The binder covered a surface made of three patches of its target, a Nudix hydrolase domain-containing protein from Chloroflexota: a lysine-rich loop, a strand running into a second loop, and a stretch near the C-terminus with exposed backbone. Every structure and effect described here was predicted, and no binding measurements were involved.

Target sequence: MNLTSAGGIVYRKDSSTIFIAVCGRKKPKTFNLPKGTPNIGESIEETAIREVAEETGLEVRTIQYIDSVSYWVTNHPDYQGQRLHKKVYYYLMEPTGGDFSKHDEEFDTVEWVDSAKIPDILTYENEVEIVQKGLSLV

Starting binder, an 80-residue minibinder: MLNYEGMSVKALVENLEQQVDLMEEKAKDNPKHMAVVAQFRKEYEAIKADFEKNGASPALKKKAVATMYRMVAFDHKNLQ

Predicted structure:
Amino acid sequence: MNLTSAGGIVYRKDSSTIFIAVCGRKKPKTFNLPKGTPNIGESIEETAIREVAEETGLEVRTIQYIDSVSYWVTNHPDYQGQRLHKKVYYYLMEPTGGDFSKHDEEFDTVEWVDSAKIPDILTYENEVEIVQKGLSLV
Amino acid sequence: MLNYEGMSVKALVENLEQQVDLMEEKAKDNPKHMAVVAQFRKEYEAIKADFEKNGASPALKKKAVATMYRMVAFDHKNLQ
């Protein structure tokens, strides 16, 4: 089974420090980039914009496409041989409005995280890698 | 189901702790279940200690992922 998603790396600069918007869940504890699956009729870029806006509460615009990440996930503990292939397209984005208080119920928290802390804070190694690639474009 | 194979070892250790804590709460009134969960607690503690002493490694990550899958499977089949 194949699932396609799109997400974003929303950054802002404050003096010499770059901050990245990071979404969190408490149970189980995870810290993630915002992403989601297309609605019917959406392009991949439109999906990224909508999902990031919904999940962070920000208004955003894309600056450029960064890259995609792919990985395999087992669907259920009892189905060890059944695998789901996920591919997520990531866009570099900047905020144009909104605020984190408007985030939807997908995540428990949304925070600006110092880009230097990203390797220590994000749950998934492939998300750390895509942030680093995105930062090389800033 | 989370992508445990994609997690850092740090995130895996945190998730293993949350999972074994949950399983202990679910199993506390069933001695047979609690005996199994106690073994998972020991496995978690060994993984945590190895991480704190030696940091991340591919072998430790493989062990942490395997332990997490075994915990989740036991939880799903026995502790619903």

The binder's N-terminal loop lay against target Tyr71, Val73 and Thr123 to Glu125. Helix 1 reached the target's Lys26 to Lys29 loop, and helix 3 met target Pro77 and Glu125. Each variant carried swaps in the binder and was compared with the parent, the best design up to that point.

## Variant 1

The swap p.Met7Phe replaced a loop methionine that rested on target Thr123 and Tyr124. All told, the variant was predicted to bind more weakly. Phe7 kept both contacts and added target Thr30, but binder Asn3 lost touch with target Tyr124. The rigid ring may have crowded a spot that suited flexible methionine.

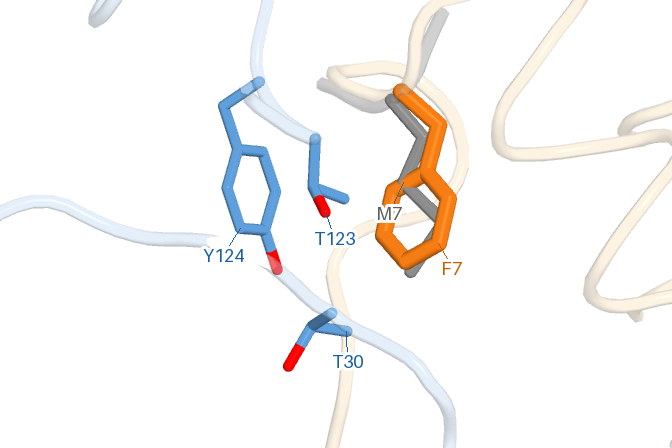
Close-up of p.Met7Phe, with the old side chain gray, the new one orange, and target Thr30, Thr123 and Tyr124 blue. The close-ups each come from a single predicted structure, whose polar contacts are dashed; a bond that most other predictions lack is treated as absent in the text.

## Variant 2

In the same loop, p.Asn3Pro replaced a residue nestled against target Tyr71, Val73 and Tyr124. The predicted effect on affinity was strongly detrimental. No reliable binding arrangement emerged, perhaps because proline restricts the backbone and removes its amide hydrogen.

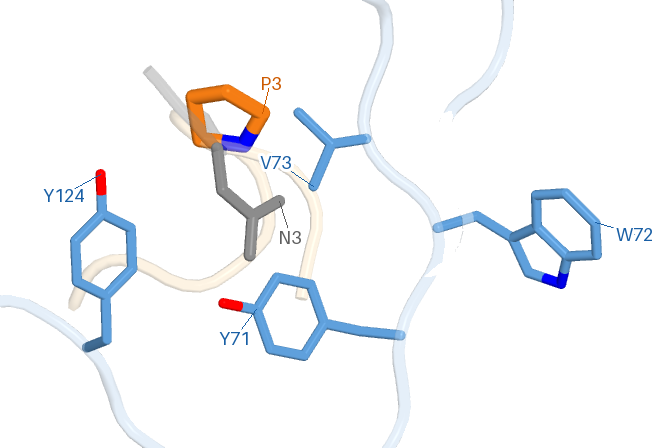
The p.Asn3Pro site with target Tyr71, Trp72, Val73 and Tyr124.

## Variant 3

In helix 1, p.Glu14Leu replaced a glutamate that only grazed target Lys29. When it was modeled, the complex was destabilized. Leu14 made no lasting contact, and removing a negative charge near the lysine probably cost some attraction.

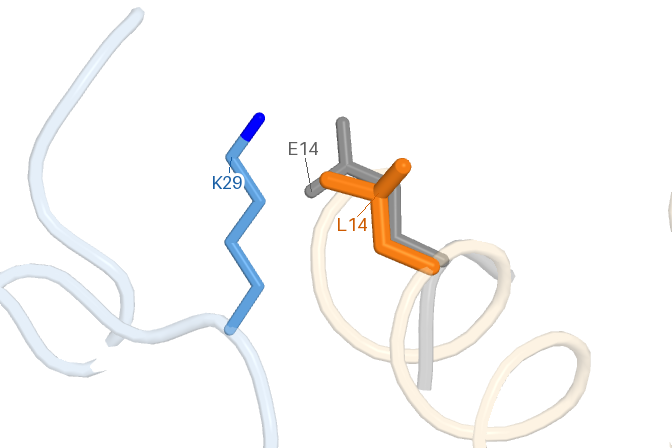
The p.Glu14Leu site with target Lys29.

## Variant 4

Here p.Met7Asp was paired with p.Lys77Arg. Met7 had lain on target Thr123 and Tyr124, while Lys77 in helix 3 had no regular partner. The binder's predicted hold became much looser, and its placement was uncertain. Burying a charge in place of methionine was the likelier cause, though the swaps were not separated.

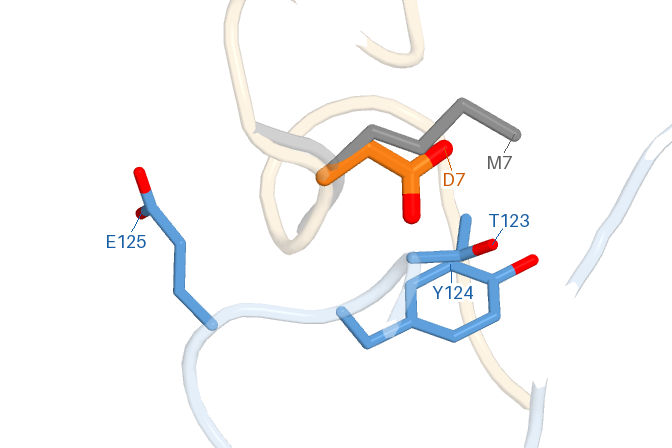
The p.Met7Asp swap laid onto the parent's pose, with target Thr123, Tyr124 and Glu125.

## Variant 5

This variant combined p.Lys10Arg in helix 1 with p.Tyr69Arg in helix 3. Lys10 had hydrogen-bonded to the backbone of target Asp120, and Tyr69 had brushed target Thr74. The pair seemed to leave predicted affinity lower. Arg10 kept that bond, leaned on Asp120 and also bonded to the backbone of target Leu122. Arg69 still brushed Thr74, and binder Met1 gained target Asn75. These added contacts did not explain the decline.

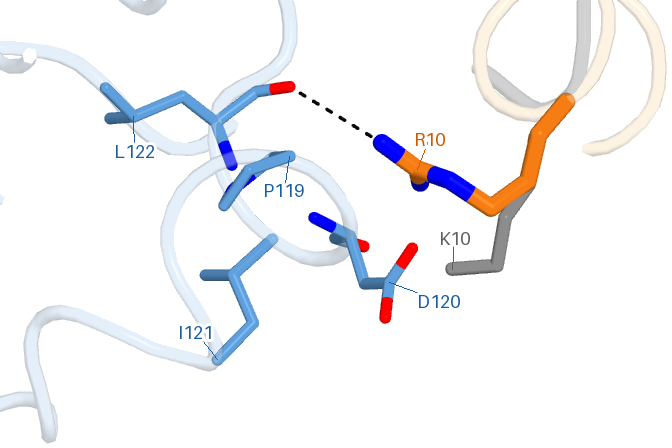
The p.Lys10Arg site with target Pro119, Asp120, Ile121 and Leu122.

## Variant 6

Three swaps came together: p.Glu14Leu, p.Tyr69Lys and p.Lys77Pro. Glu14 and Tyr69 had lightly touched target Lys29 and Thr74, respectively, and Lys77 had no stable contact. All told, computed binding was far weaker, with no dependable pose. Leu14 had already been unfavorable alone, and proline may also have disrupted the end of helix 3.

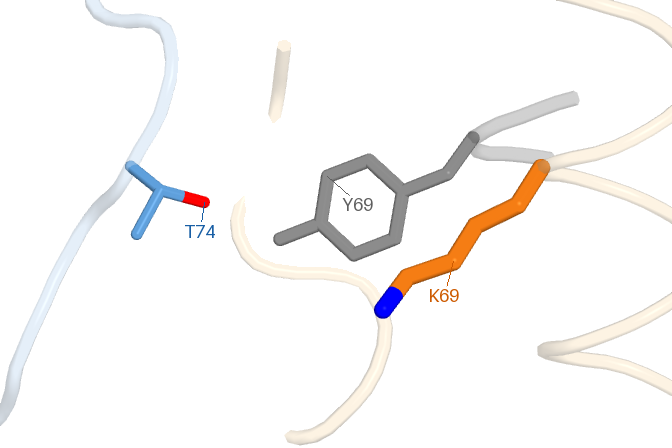
The p.Tyr69Lys site with target Thr74.

## Variant 7

The swaps were p.Asn3Ala and p.Lys61Met. Asn3 had sat against target Tyr71, Val73 and Tyr124, and Lys61 in helix 3 had formed a salt bridge with target Glu125. The expected effect on affinity was severely detrimental, and the binder could not be placed reliably. Reduced packing, the missing charge pair, or both could have been responsible.

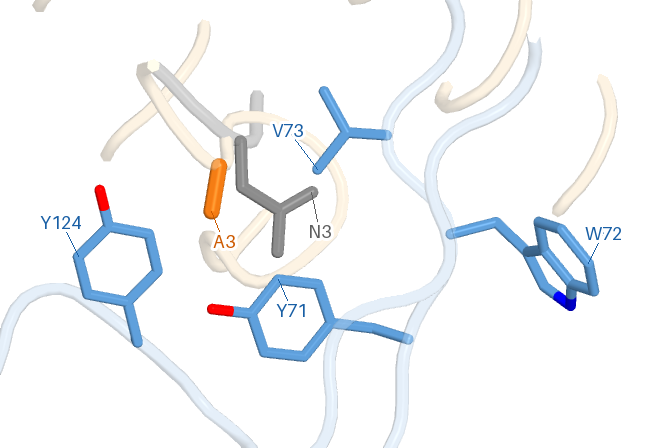
The p.Asn3Ala site with target Tyr71, Trp72, Val73 and Tyr124.

## Variant 8

Next, p.Asn3Tyr accompanied p.His76Met. Asn3 had contacted target Tyr71, Val73 and Tyr124, while binder His76 in helix 3 had no consistent contact. When the pair was modeled, the complex was essentially unaffected. Tyr3 kept the same partners and Met76 found none, suggesting that position 3 had room for a ring and did not strictly need asparagine.

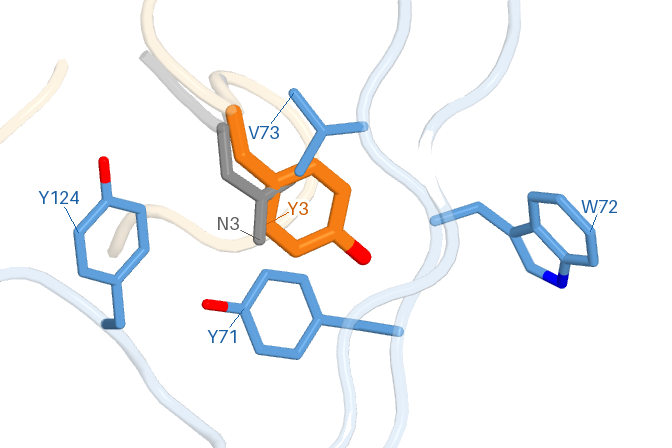
The p.Asn3Tyr site with target Tyr71, Trp72, Val73 and Tyr124.

## Variant 9

In helix 1, p.Asn15Asp altered a residue that hydrogen-bonded to the backbone of target Lys29. The modeled hold on the target was far looser, and no convincing pose remained. Aspartate is nearly the same shape but cannot donate a side-chain hydrogen bond, so it may have left a negative charge facing a backbone carbonyl.

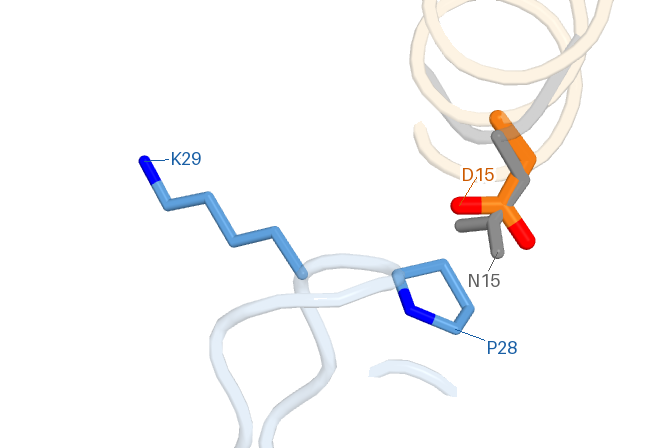
The p.Asn15Asp site with target Pro28 and Lys29.

## Variant 10

The swap p.Lys77Glu reversed a helix 3 charge that had no persistent target contact. It appeared to leave predicted affinity about where it was. Glu77 found no partner either, so charge here probably mattered little in this parent.

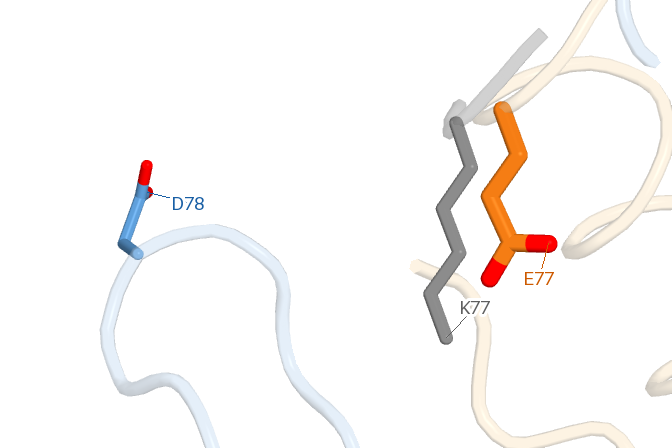
The p.Lys77Glu site with target Asp78.

## Variant 11

Near the end of helix 3, p.His76Tyr and p.Asn78Tyr replaced two residues that did not regularly touch the target. All told, the variant was predicted to bind more strongly, and it became the parent. Binder Tyr76 settled against target His76 and Pro77, while Tyr78 stayed clear. Rings stack well on histidine and proline, making Tyr76 the plausible contributor, although neither swap was tried alone.

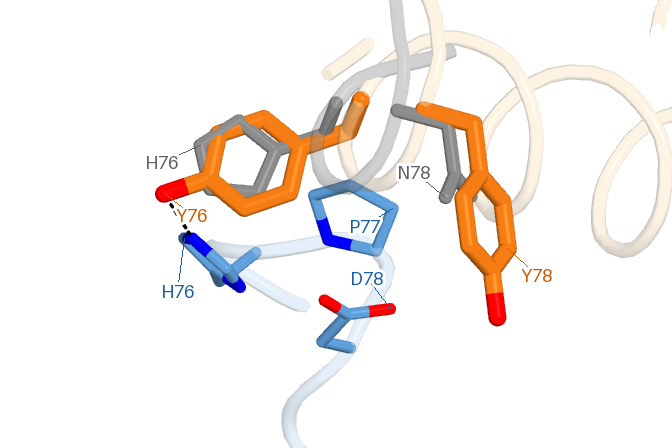
The p.His76Tyr and p.Asn78Tyr sites with target His76, Pro77 and Asp78.

## Variant 12

This variant joined p.Gly6Phe to p.Gln18Trp. Loop residue Gly6 had shared a backbone hydrogen bond with target Glu125. Gln18 in helix 1 had bonded to the backbone of target Lys26 and Lys29 and rested on Pro28 and Lys29. The computed effect on affinity was highly detrimental, with no trustworthy pose. Either bulky ring could have obstructed a close approach to the target's backbone.

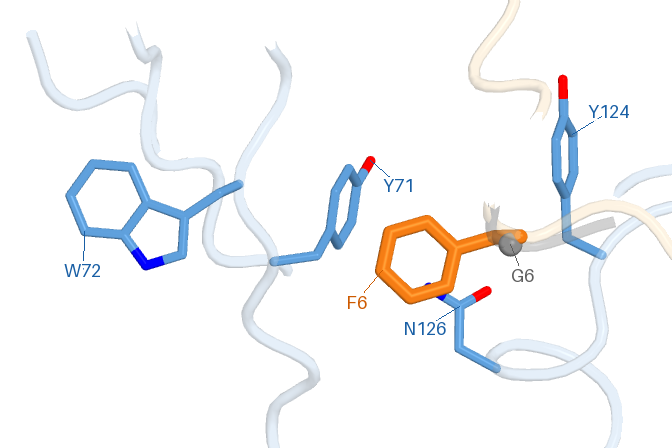
The p.Gly6Phe site with target Tyr71, Trp72, Tyr124 and Asn126.

## Variant 13

The swaps p.Asn3Pro and p.Gly6Asn came with the reversion p.Tyr76His. Asn3 had touched target Tyr71, Val73 and Tyr124, Gly6 had bonded to target Glu125, and Tyr76 had lain on target His76 and Pro77. In the model, the complex was greatly destabilized and its arrangement unresolved. Pro3 alone had done as much earlier, so little could be inferred about the other two.

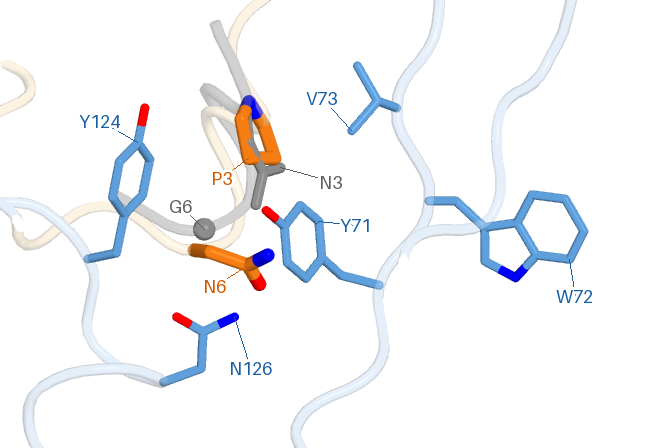
The p.Asn3Pro and p.Gly6Asn sites with target Tyr71, Trp72, Val73, Tyr124 and Asn126.

## Variant 14

In helix 3, p.Val72Leu lengthened a side chain that touched target Pro77. The predicted hold became tighter, and this variant took over as parent. Leu72 met the same proline. It may have fitted more snugly, or helped through leucine's greater preference for helices.

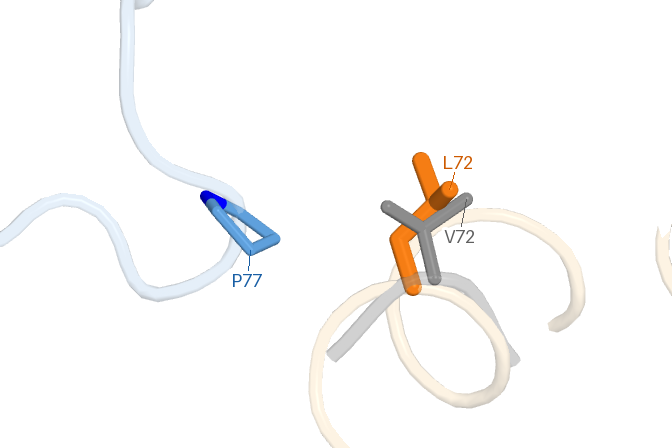
The p.Val72Leu site with target Pro77.

## Variant 15

Here p.Met7Arg was combined with p.Ala11Glu in helix 1. Both original residues had rested on target Thr123, and Met7 also on Tyr124. The pair seemed to leave predicted affinity far lower, without a well-defined pose. Two long, charged side chains probably suited this close-packed patch poorly, though their shares were unknown.

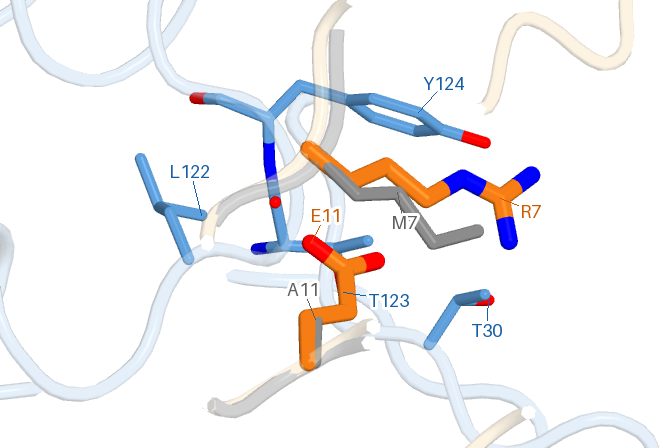
The p.Met7Arg and p.Ala11Glu swaps laid onto the parent's pose, with target Thr30, Leu122, Thr123 and Tyr124.

## Variant 16

The swap p.Gln18Glu changed the amide that bonded to the backbone of target Lys26 and Lys29 and lay against Pro28 and Lys29. All told, the variant was expected to bind much more weakly. Glu18 retained the Pro28 contact and the Lys29 bond, but lost the Lys26 bond and the packing on Lys29. Binder Glu14 also lost its packing and salt bridge with target Lys29, and binder Met1 left target Thr74. As at position 15, a hydrogen-bond donor apparently mattered more than a charge opposite to the lysines.

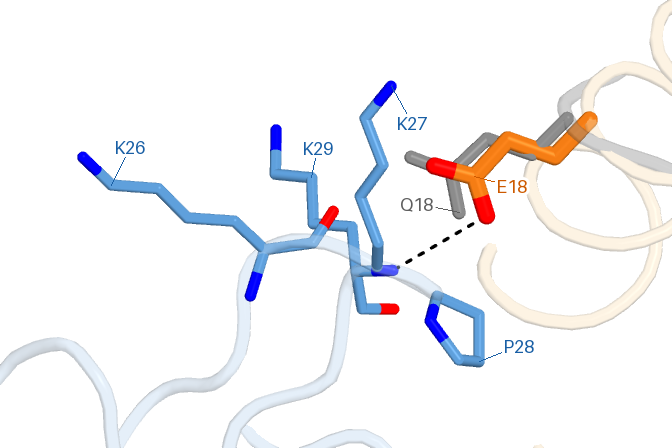
The p.Gln18Glu site with target Lys26, Lys27, Pro28 and Lys29.

## Variant 17

In the N-terminal loop, p.Leu2Met and p.Glu5Ile replaced residues that had packed against target Pro28 and skimmed target Tyr79, respectively. The modeled effect on affinity was strongly detrimental. Met2 still met Pro28, while Ile5 had no stable contact. Binder Met1 lost target Pro77, and the salt bridge from binder Glu14 to target Lys29 disappeared, suggesting that one or both swaps shifted the binder's seating.

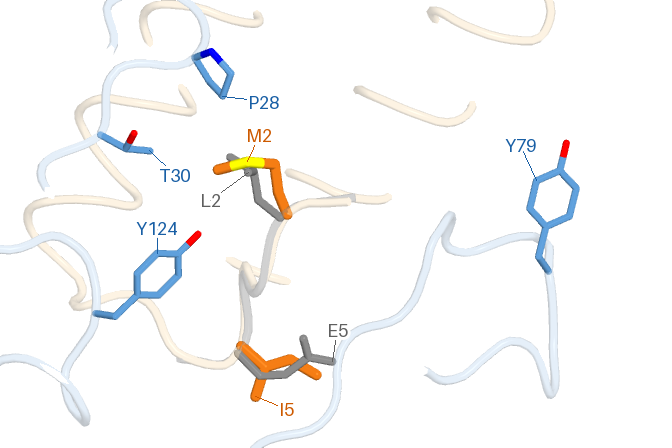
The p.Leu2Met and p.Glu5Ile sites with target Pro28, Thr30, Tyr79 and Tyr124.

## Variant 18

This variant carried p.Ser8Gln, p.Pro31Ala and p.Phe74His. Loop residue Ser8 had shared a backbone hydrogen bond with target Thr123, while Pro31 in helix 2 and Phe74 in helix 3 had no lasting contacts. When the three were modeled, the complex was stabilized, and all passed into the new parent. Gln8 kept the Thr123 bond, added bonds to the backbone of target Pro119 and Leu122, and leaned on target Glu125. Its longer reach offered a likely explanation, but Ala31 and His74, still without contacts, might have helped through the fold.

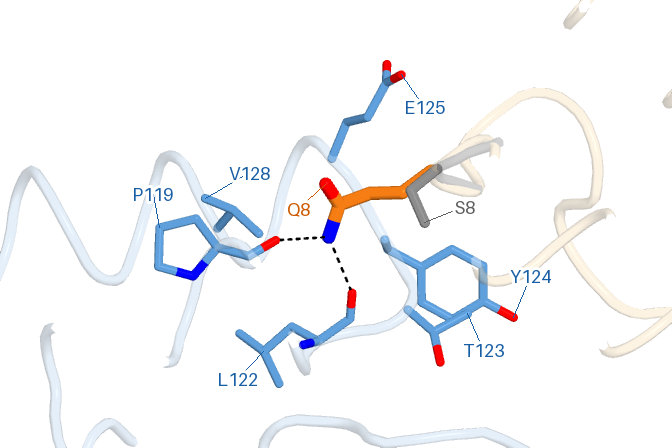
The p.Ser8Gln site with target Pro119, Leu122, Thr123, Tyr124, Glu125 and Val128.

## Variant 19

The swaps were p.Leu2Ile, p.Met7Ser and p.Asn15Trp. Leu2 had contacted target Pro28, Met7 had covered target Thr123 and Tyr124, and Asn15 had bonded to the backbone of target Lys29. The predicted hold was much looser, and no credible pose was found. Serine probably left a gap and tryptophan may have been too large, but no swap could be singled out.

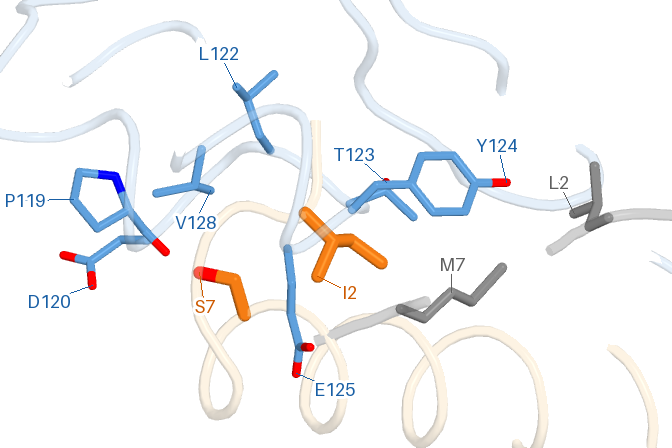
The p.Met7Ser and p.Leu2Ile swaps laid onto the parent's pose, with target Pro119, Asp120, Leu122 to Glu125, and Val128.

## The resulting design

Variant 18 was the best overall, with a confidently modeled interface and far better predicted binding than the start. It carried p.Ser8Gln, p.Pro31Ala, p.Val72Leu, p.Phe74His, p.His76Tyr and p.Asn78Tyr.

Final sequence: MLNYEGMQVKALVENLEQQVDLMEEKAKDNAKHMAVVAQFRKEYEAIKADFEKNGASPALKKKAVATMYRMLAHDYKYLQ

In this complex, binder Met1 spanned target Thr74 to Pro77. Binder Tyr76 lay on target His76 and Asp78, and binder Lys77 also touched that aspartate. Leu72 no longer showed a clear contact, leaving its role uncertain.

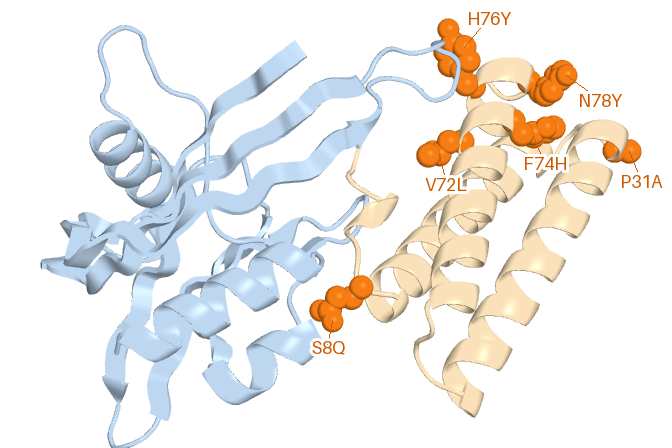
The whole final complex, with the target pale blue, the binder pale orange, and side chains that differ from the start as orange spheres.

The predictions favored neutral amides facing the target's exposed backbone: binder Asn15 and Gln18 at the Lys26 to Lys29 loop and, less certainly, Gln8 at Pro119 and Leu122. They favored flexible, nonpolar Met7 against target Thr123 and Tyr124, and asparagine or tyrosine at position 3 against target Tyr71, Val73 and Tyr124. Leucine at position 72 and, probably, tyrosine at 76 suited the side facing target His76 to Asp78. The best design also kept Leu2 on target Pro28, small residues at positions 6 and 11, the Lys10 bond to target Asp120, and salt bridges from binder Glu14 and Lys61 to target Lys29 and Glu125, respectively.

The clearest changes to avoid were acids at positions 15 and 18, proline at 3, leucine at 14 and phenylalanine at 7. Charged or small residues at 7 and large rings at 6, 15 or 18 also looked unfavorable, though they appeared only alongside other swaps.